The target is transport and Golgi organization protein 1 homolog from Polyodon spathula: LLKEARSWEEQYRELSEQMKTLQKSQKDSEDTIACKDNEIKVLSDCITELRQLETEAKCETVELQKGDAKSNEETQGKKNDAMKNKIKQMTDVSRIKTTLTIVEGERDRYKAKLLAEENSRHQLEGSLYICSC

The starting antibody Fv, numbered sequentially along each chain, is: VH: EVQLQESGPSLVKPSQTLSLTCSVTGDLFRLLGLSWIRKFPGNKLEYMGYIGLAGRTGYHPSLKSRISITRDTSKNQHYLQLSSVTTEDTATYYCANKQLVYWGEGTLVTVSA VL: DIVLTQSPATLSVTPGDSVSLSCRASQSIRPFLHWYQQKSHESPRLLIKYKNQLVSGIPSRFSGSGSGTDFTLSINSVETEDFGMYFCQQSQSSFPTFGGGTKLEIK

Here is the predicted structure of the unmutated complex.
């Protein structure tokens, strides 16, 4: 009886320590998800801003082409500069989208980890209940 | 790889406009927008405002009536103007990216009669 | 505005000591707390982002911890190059705010 009582007490302590470790891991996962969500927002906002710049550049290029029928070397230089800016902006958007996809994948992995941790916590809560009775 | 450098007058008289330039070198993708920050005597840091990649600005409410942040993308330069300065505007001024990861060296501006 | 209160204002230590610097926020800022070092005549240098993420190139003797409103920067075995000012900064609100700083000085 005494040996059994000490064995159950040891099991309860071990399960309690596992619960504390799991709760810490859940908190860390939640914080990581929050960080990834913020990073996703920053990158998404940047894409929106760059798309707006692209739209403005297209409008400027069209206006130069409309005025261009009798234009000189200065107007051709402005057309060339607008095209260079558009190409750079499209490259920047592509680089940001690649980064965004990576960060979304990382966030989704932590969401899956958090769900698994929640399931494990539910199992431990059941074991602790049985052990306490 | 990304460098920011502030420049402008180190002495400004009260009631005048403080004007600073931030020159940016390196990959602008890493900046994602540019901010101005100042450090007062006594080590207090104040975030002043930002300009985004599309030119949208946001200003700290305490400065909104006096501050202007602009840029010239062809020169990779950003500009801070702070009007109607007083001696309380004496500070070291920094430009930095929006995430506050890359900072310029800072420039001390003294407002004095 | 979210107020960040740093303590102590000054911390005097001998190289080799381990220290902790405190930053307390007036409301919860979750993990959106960042730590900077600023030495004399230099610009701020980011050490820790998002509470506990060490920035690339920063020595591993620096670490961050905390949650919600109470955050700590720890330096394990202070080196002579670590002396200077330390600031916390929050990114929860639209306009970041900074703590008043802790000066780490040689004893």
């Amino acid at each position: 009886l005494l040996k059994e009582a000490r064995s159950w007490e040891e099991q309860y302590r071990e399960l309690s320590e596992q619960m504390k470790t799991l709760q810490k891991s859940q908190k860390d996962s939640e914080d990581t998800i929050a960080c990834k969500d913020n990073e996703i927002k920053v990158l998404s906002d940047c894409i929106t801003e760059l798309r707006q710049l692209e739209t403005e550049a297209k409008c400027e290029t069209v206006e130069l082409q409309k005025g261009d029928a009798k234009s000189n070397e200065e107007t051709q230089g402005k057309k060339n500069d607008a095209m260079k800016n558009k190409i750079k902006q499209m490259t920047d958007v592509s680089r940001i989208k690649t980064t965004l996809t990576i960060v979304e994948g990382e966030r989704d992995r932590y969401k899956a980890k958090l769900l698994a941790e929640e399931n494990s916590r539910h199992q431990l809560e059941g074991s602790l209940y049985i052990c306490s009775c | 790889e990304v460098q920011l450098q502030e420049s402008g007058p180190s002495l400004v008289k009260p009631s005048q406009t403080l004007s600073l330039t931030c020159s940016v070198t390196g990959d602008l993708f890493r900046l994602l927008g540019l901010s101005w920050i100042r450090k007062f005597p006594g080590n207090k840091l104040e975030y002043m405002g930002y300009i985004g990649l599309a030119g949208r600005t946001g200003y700290h409410p305490s400065l909104k009536s006096r501050i202007s942040i602009t840029r010239d993308t062809s020169k990779n330069q950003h500009y801070l103007q702070l009007s109607s300065v007083t001696t309380e505007d004496t500070a070291t001024y920094y430009c930095a990216n929006k995430q506050l990861v890359y900072w310029g060296e800072g420039t001390l501006v003294t407002v004095s009669a | 505005d979210i107020v960040l209160t740093q303590s102590p204002a000054t911390l005097s230590v001998t190289p080799g000591d381990s220290v902790s610097l405190s930053c307390r926020a007036s409301q919860s800022i979750r993990p959106f707390l960042h730590w900077y070092q600023q030495k004399s005549h230099e610009s701020p240098r980011l050490l820790i982002k998002y509470k506990n993420q060490l920035v690339s190139g920063i020595p591993s003797r620096f670490s961050g911890s905390g949650s919600g409103t109470d955050f700590t920067l720890s330096i394990n075995s202070v080196e002579t190059e670590d002396f200077g000012m330390y600031f916390c900064q929050q990114s929860q609100s639209s306009f970041p705010t900074f703590g008043g700083g802790t000066k780490l000085e040689i004893k």

All structures and effects described here are computed, and none has been confirmed by experiment.

## Variant 1

Carrying heavy R30M + light Y50N + light N52D, the binder is predicted to interact with the target more strongly than the starting design does. In CDR-L2, the smaller N50 still packs on target C35 but gives up the tyrosine's hydrogen bond to target N38. Neither other position makes steady contact before or after. Light F32 gains packing on target C35, and light K51 on target D31, which may explain the benefit. This becomes the running best.

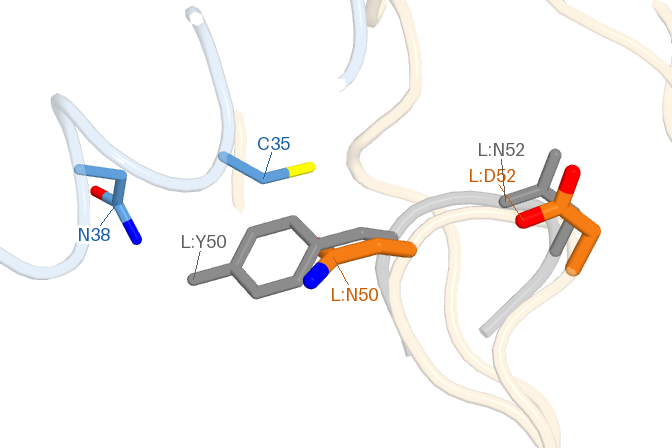
Light Y50N + N52D near target C35 and N38, with old side chains gray, new ones orange and target residues blue. Each close-up shows one of several predicted models, with close polar atoms joined by dashes; some don't hold up in repeat predictions, and the text doesn't count them.

## Variant 2

Once heavy L32N + light F95P are made, the predicted interaction is strengthened. Heavy N32 in CDR-H1 packs on target C46 as leucine did, while light 95 in CDR-L3 makes no steady contact either way. Light P31 gains packing on target A34, perhaps through a change in loop shape. Both substitutions are carried forward.

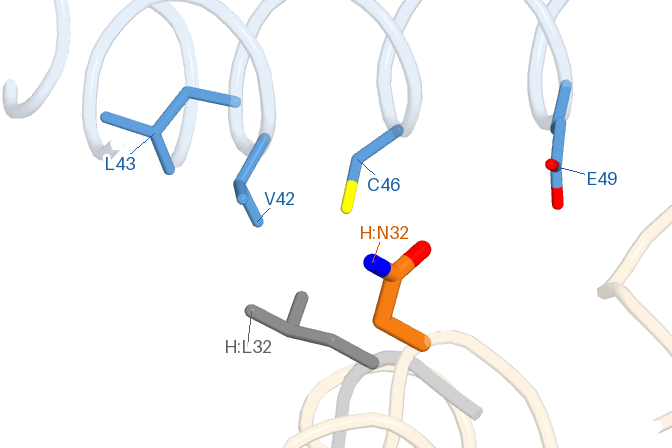
Heavy L32N with target V42, L43, C46 and E49.

## Variant 3

According to the prediction, heavy L53I + light R30S + light N50P make the binder worse at holding the target. Heavy I53 keeps a backbone hydrogen bond to target E49 and shifts its packing to target C46 and L50. Light 30 stays marginal. Light P50 only grazes target C35, and light P31 loses target A34, suggesting a looser light-chain fit. The variant is dropped.

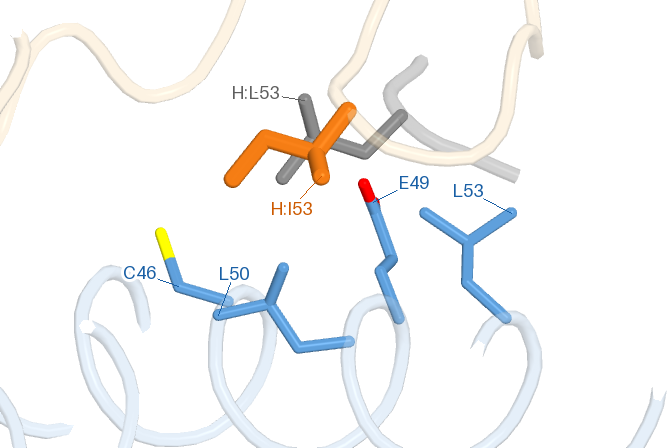
Heavy L53I with target C46, E49, L50 and L53.

## Variant 4

Heavy G52Y + light R30G + light V55M likely favor complex formation. In CDR-H2, glycine hardly reached target E49, whereas tyrosine packs on it, plausibly against the nonpolar stem of the glutamate. Heavy L53 loses its own packing there, and framework heavy R71 gains a salt bridge to target E56. Neither new light residue makes steady contact. No substitution is tested alone, and together they give the new running best.

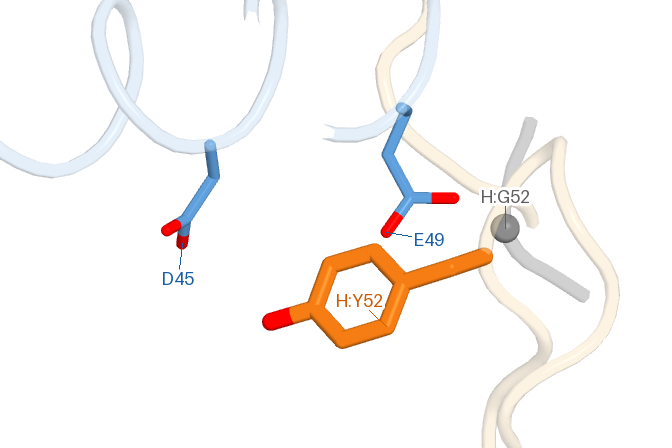
Heavy G52Y with target D45 and E49.

## Variant 5

With heavy Y52H + heavy Q99M + light F32L, the modelled interaction is far weaker than that of the running best. Heavy H52 still packs on target E49, but M99 in CDR-H3 largely loses glutamine's contact with target V42. The ring of light F32 spanned target A34, C35 and N38, while leucine reaches only N38. The heavy R71 salt bridge also goes. Reduced packing by both chains may account for the fall.

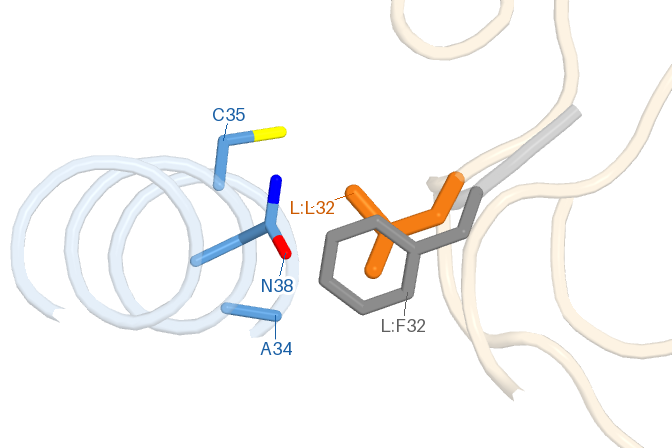
Light F32L with target A34, C35 and N38.

## Variant 6

Once heavy F29L + heavy N32D + light N50G are made, the computed interaction is undermined. Heavy 29 moves from target I96 to R95, heavy D32 only brushes target V42 and C46, and light G50 has no side chain to lay on target C35. Light K49 gains a salt bridge to target E39, but heavy R71 loses its own, and light D52 approaches the like-charged target D28. Y52 and the rest of variant 4 remain the basis for further changes.

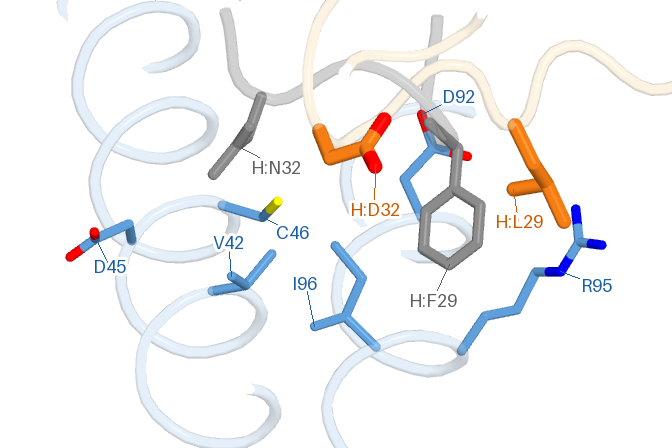
Heavy F29L + N32D with target V42, D45, C46, D92, R95 and I96.

## Variant 7

The prediction has heavy L53S + light N50G making the binder worse at holding the target. Heavy S53 packs on target E49 and hydrogen-bonds to it through the backbone, where leucine was barely in contact. However, light G50 again loosens from target C35, light D52 nears target D28, and the heavy R71 salt bridge breaks. These changes recur from variant 6, pointing tentatively to the shared glycine.

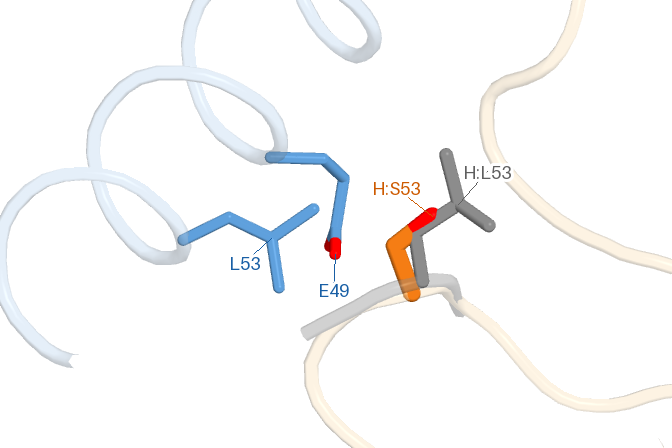
Heavy L53S with target E49 and L53.

## Variant 8

Heavy L53H + heavy A54N likely disfavor complex formation. Histidine remains as peripheral as leucine. Heavy A54 offered a backbone hydrogen bond to target E49 and packing on target Q52, and asparagine replaces these with a hydrogen bond to Q52. A small residue may let this CDR-H2 backbone sit closer to the helix.

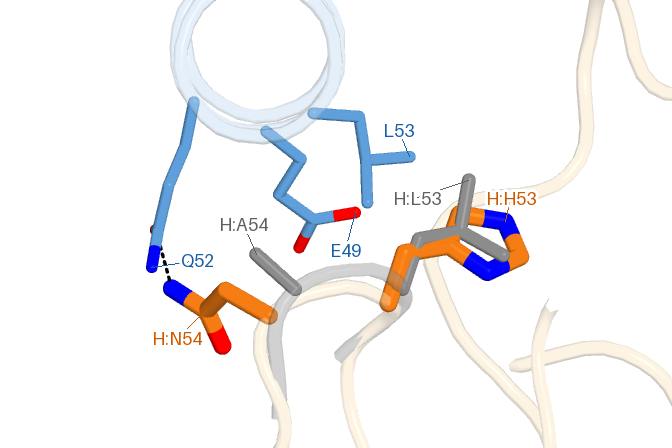
Heavy A54N + L53H with target E49, Q52 and L53.

## Variant 9

Carrying heavy F29G + heavy G55V + light K51R, the binder is expected to interact far more weakly than the running best. No reliable pose emerges, so only the old contacts offer clues. Glycine removes the ring that packed on target I96, valine adds bulk near target E49, and arginine keeps the charge but alters the shape of the salt-bridge partner of target D31.

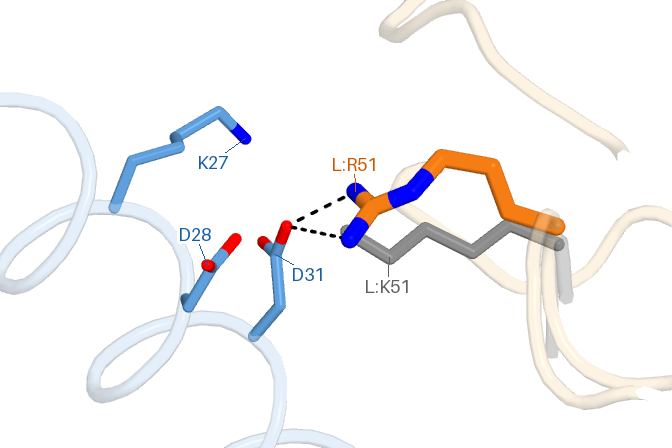
Light K51R with target K27, D28 and D31.

## Variant 10

Once heavy F29Y + heavy Y52L + light N50Q are made, the predicted interaction stays about as in the running best. Heavy Y29 trades target I96 for D92 and R95, polar neighbors that may suit its hydroxyl. Heavy L52 keeps the packing on target E49, joined by heavy L53, and light Q50 keeps target C35. These positions appear to allow some variety, but the running best is retained.

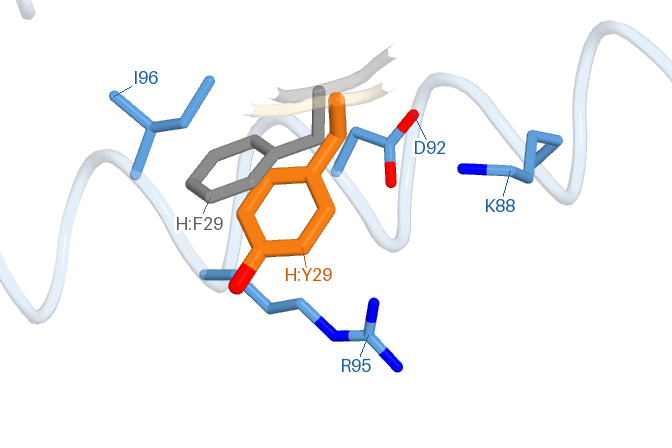
Heavy F29Y with target K88, D92, R95 and I96.

## Variant 11

According to the prediction, heavy A54V + light P31G + light N50F make the binder much worse at holding the target. Its placement is too uncertain to read new contacts. Valine may crowd the backbone hydrogen bond to target E49, glycine removes the rigid proline that lay on target D31, A34 and C35, and phenylalanine adds bulk by C35.

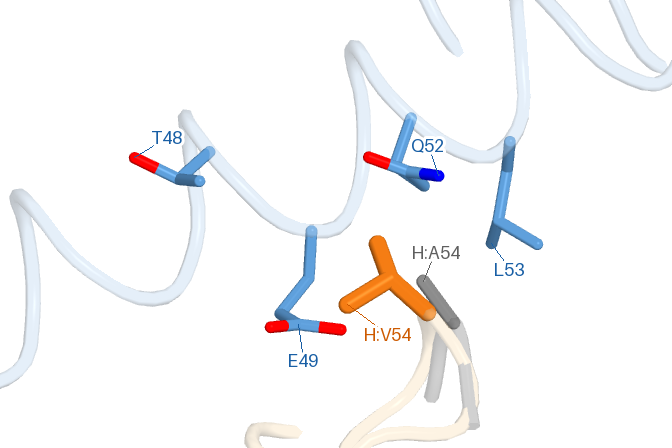
Heavy A54V, laid onto the earlier design's pose, with target T48, E49, Q52 and L53.

## Variant 12

Heavy N32I + light F32Y + light K51A likely disfavor complex formation to a large degree. The model finds no convincing arrangement. Alanine cannot maintain the salt bridge to target D31, tyrosine adds a hydroxyl to the ring on target A34, C35 and N38, and isoleucine puts a branched side chain by target C46. Their separate effects are unknown.

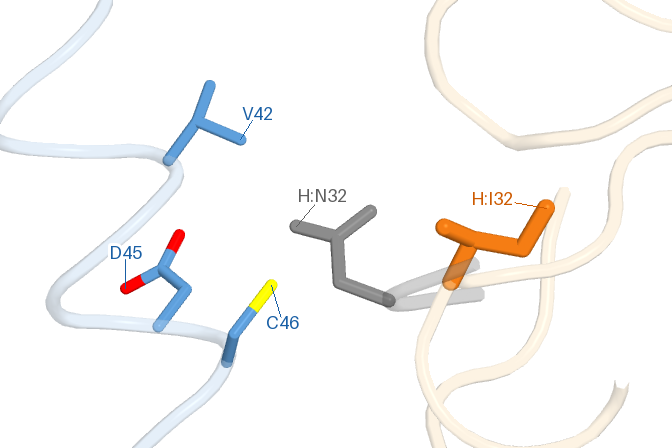
Heavy N32I, laid onto the earlier design's pose, with target V42, D45 and C46.

## Variant 13

With heavy F29M + heavy N32D + light F32Y, the computed interaction is far weaker than that of the running best, and the pose is again unresolved. Methionine removes the ring at target I96, and aspartate brings charge beside target C46. Light F32Y is shared with variant 12, so its hydroxyl may fit poorly, though it never appears alone.

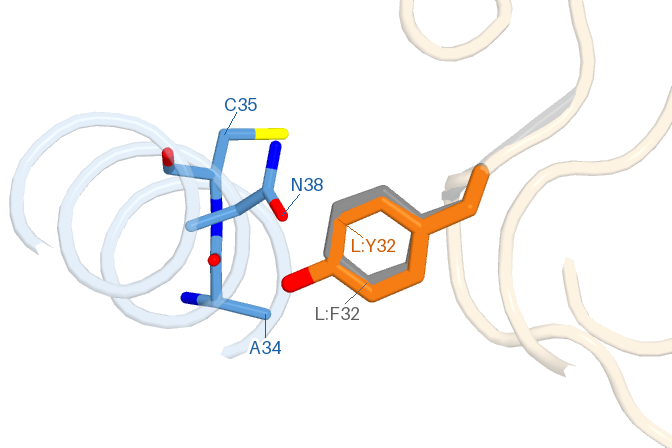
Light F32Y, laid onto the earlier design's pose, with target A34, C35 and N38.

## Variant 14

Once heavy F29Y + heavy A54V + light P31R are made, the predicted interaction is severely undermined, leaving no dependable pose. Heavy Y29 was tolerated in variant 10, so suspicion falls on the others: a branched valine by target E49 and Q52, and a long, charged arginine where proline packed on the helix.

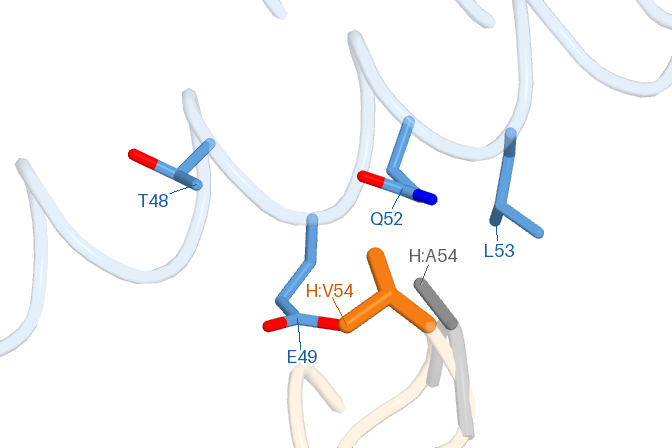
Heavy A54V, placed on the earlier design's pose, with target T48, E49, Q52 and L53.

## Variant 15

In the model, heavy N32G + heavy Y52G + light N50Y make the binder worse at holding the target. Light Y50 packs on target C35 and restores the hydrogen bond to target N38, and heavy L53 picks up target C46. Yet the glycines scarcely reach target C46 and E49, and heavy R71 loses target E56. The heavy-chain losses seem to outweigh the gains.

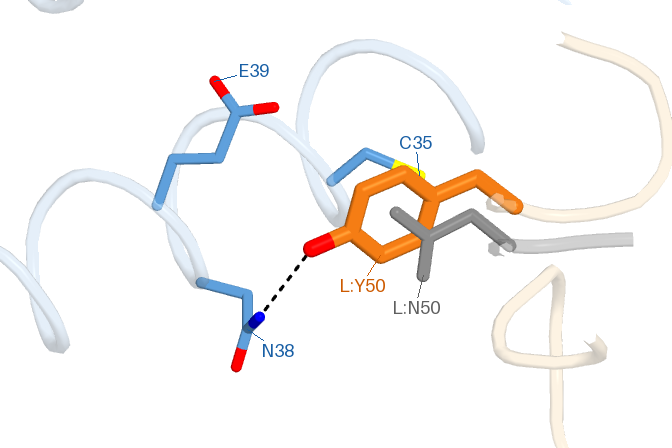
Light N50Y with target C35, N38 and E39.

## Variant 16

Heavy A54L + heavy G55Y + light P31N likely weigh heavily against complex formation. The binder cannot be placed with confidence. Bulky residues may crowd the CDR-H2 turn at target E49 and Q52, while asparagine may not reproduce proline's packing on target D31, A34 and C35.

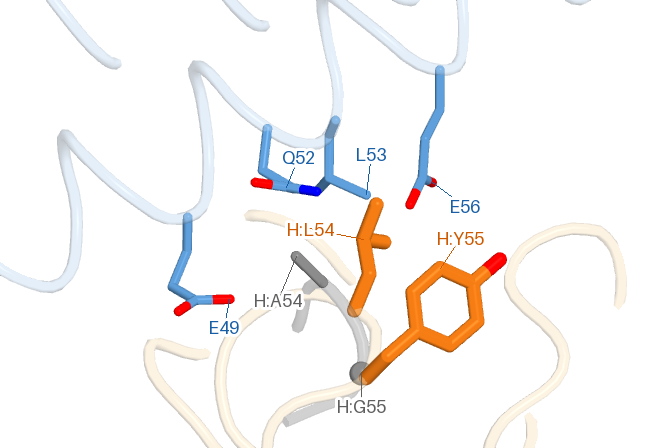
Heavy A54L + G55Y, laid onto the earlier design's pose, with target E49, Q52, L53 and E56.

## Variant 17

Carrying heavy F29V + light K51Y + light Q53M, the binder has a weaker predicted interaction than the running best. Heavy V29 loses target I96, presumably for lack of reach. Light Y51 still packs on target D31, but a neutral hydrogen bond replaces the salt bridge. Light M53 loses a faint contact with target C35. The variant is not kept.

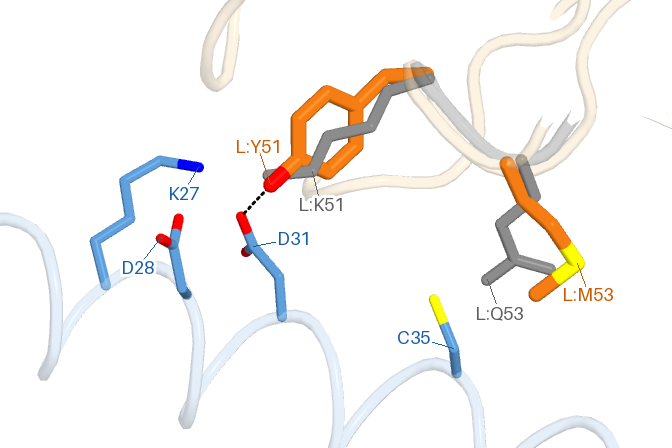
Light K51Y + Q53M with target K27, D28, D31 and C35.

## What the predictions favor

The overall best is variant 4, which accumulates heavy R30M + L32N + G52Y and light R30G + Y50N + N52D + V55M + F95P. It is predicted to bind far better than the start, with moderate confidence in its interface: VH: EVQLQESGPSLVKPSQTLSLTCSVTGDLFMLNGLSWIRKFPGNKLEYMGYIYLAGRTGYHPSLKSRISITRDTSKNQHYLQLSSVTTEDTATYYCANKQLVYWGEGTLVTVSA VL: DIVLTQSPATLSVTPGDSVSLSCRASQSIGPFLHWYQQKSHESPRLLIKNKDQLMSGIPSRFSGSGSGTDFTLSINSVETEDFGMYFCQQSQSSPPTFGGGTKLEIK

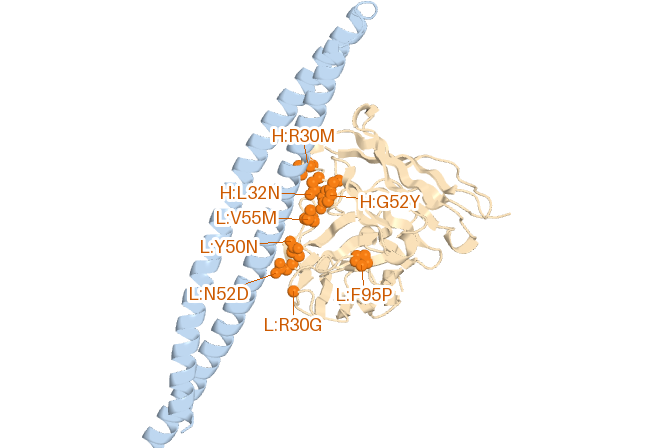
The final complex, with the target pale blue, the binder pale orange and side chains that differ from the start as orange spheres.

Since substitutions came in groups, each preference is an inference. On the light chain, the predictions favor proline at 31 and phenylalanine at 32 against the helical patch of target D31, A34, C35 and N38. A medium-sized amide at light 50 suits target C35, and light K51 pairs with target D31, which also hydrogen-bonds to light S67.

On the heavy chain, they favor an aromatic ring at 29 near target R95 and I96, N32 on target C46, and Q99 on target V42. Target E49 suits a substantial side chain at heavy 52, tyrosine or perhaps leucine, with small residues at 54 and 55. Complementary charges complete the interface: heavy D27 with target K88 and R95, and heavy R71 with target E56.

The changes to avoid are enlarging heavy 54 or 55, replacing light P31 or F32, removing the charge at light 51, and stripping heavy 29, 32 or 52 or light 50 down to glycine.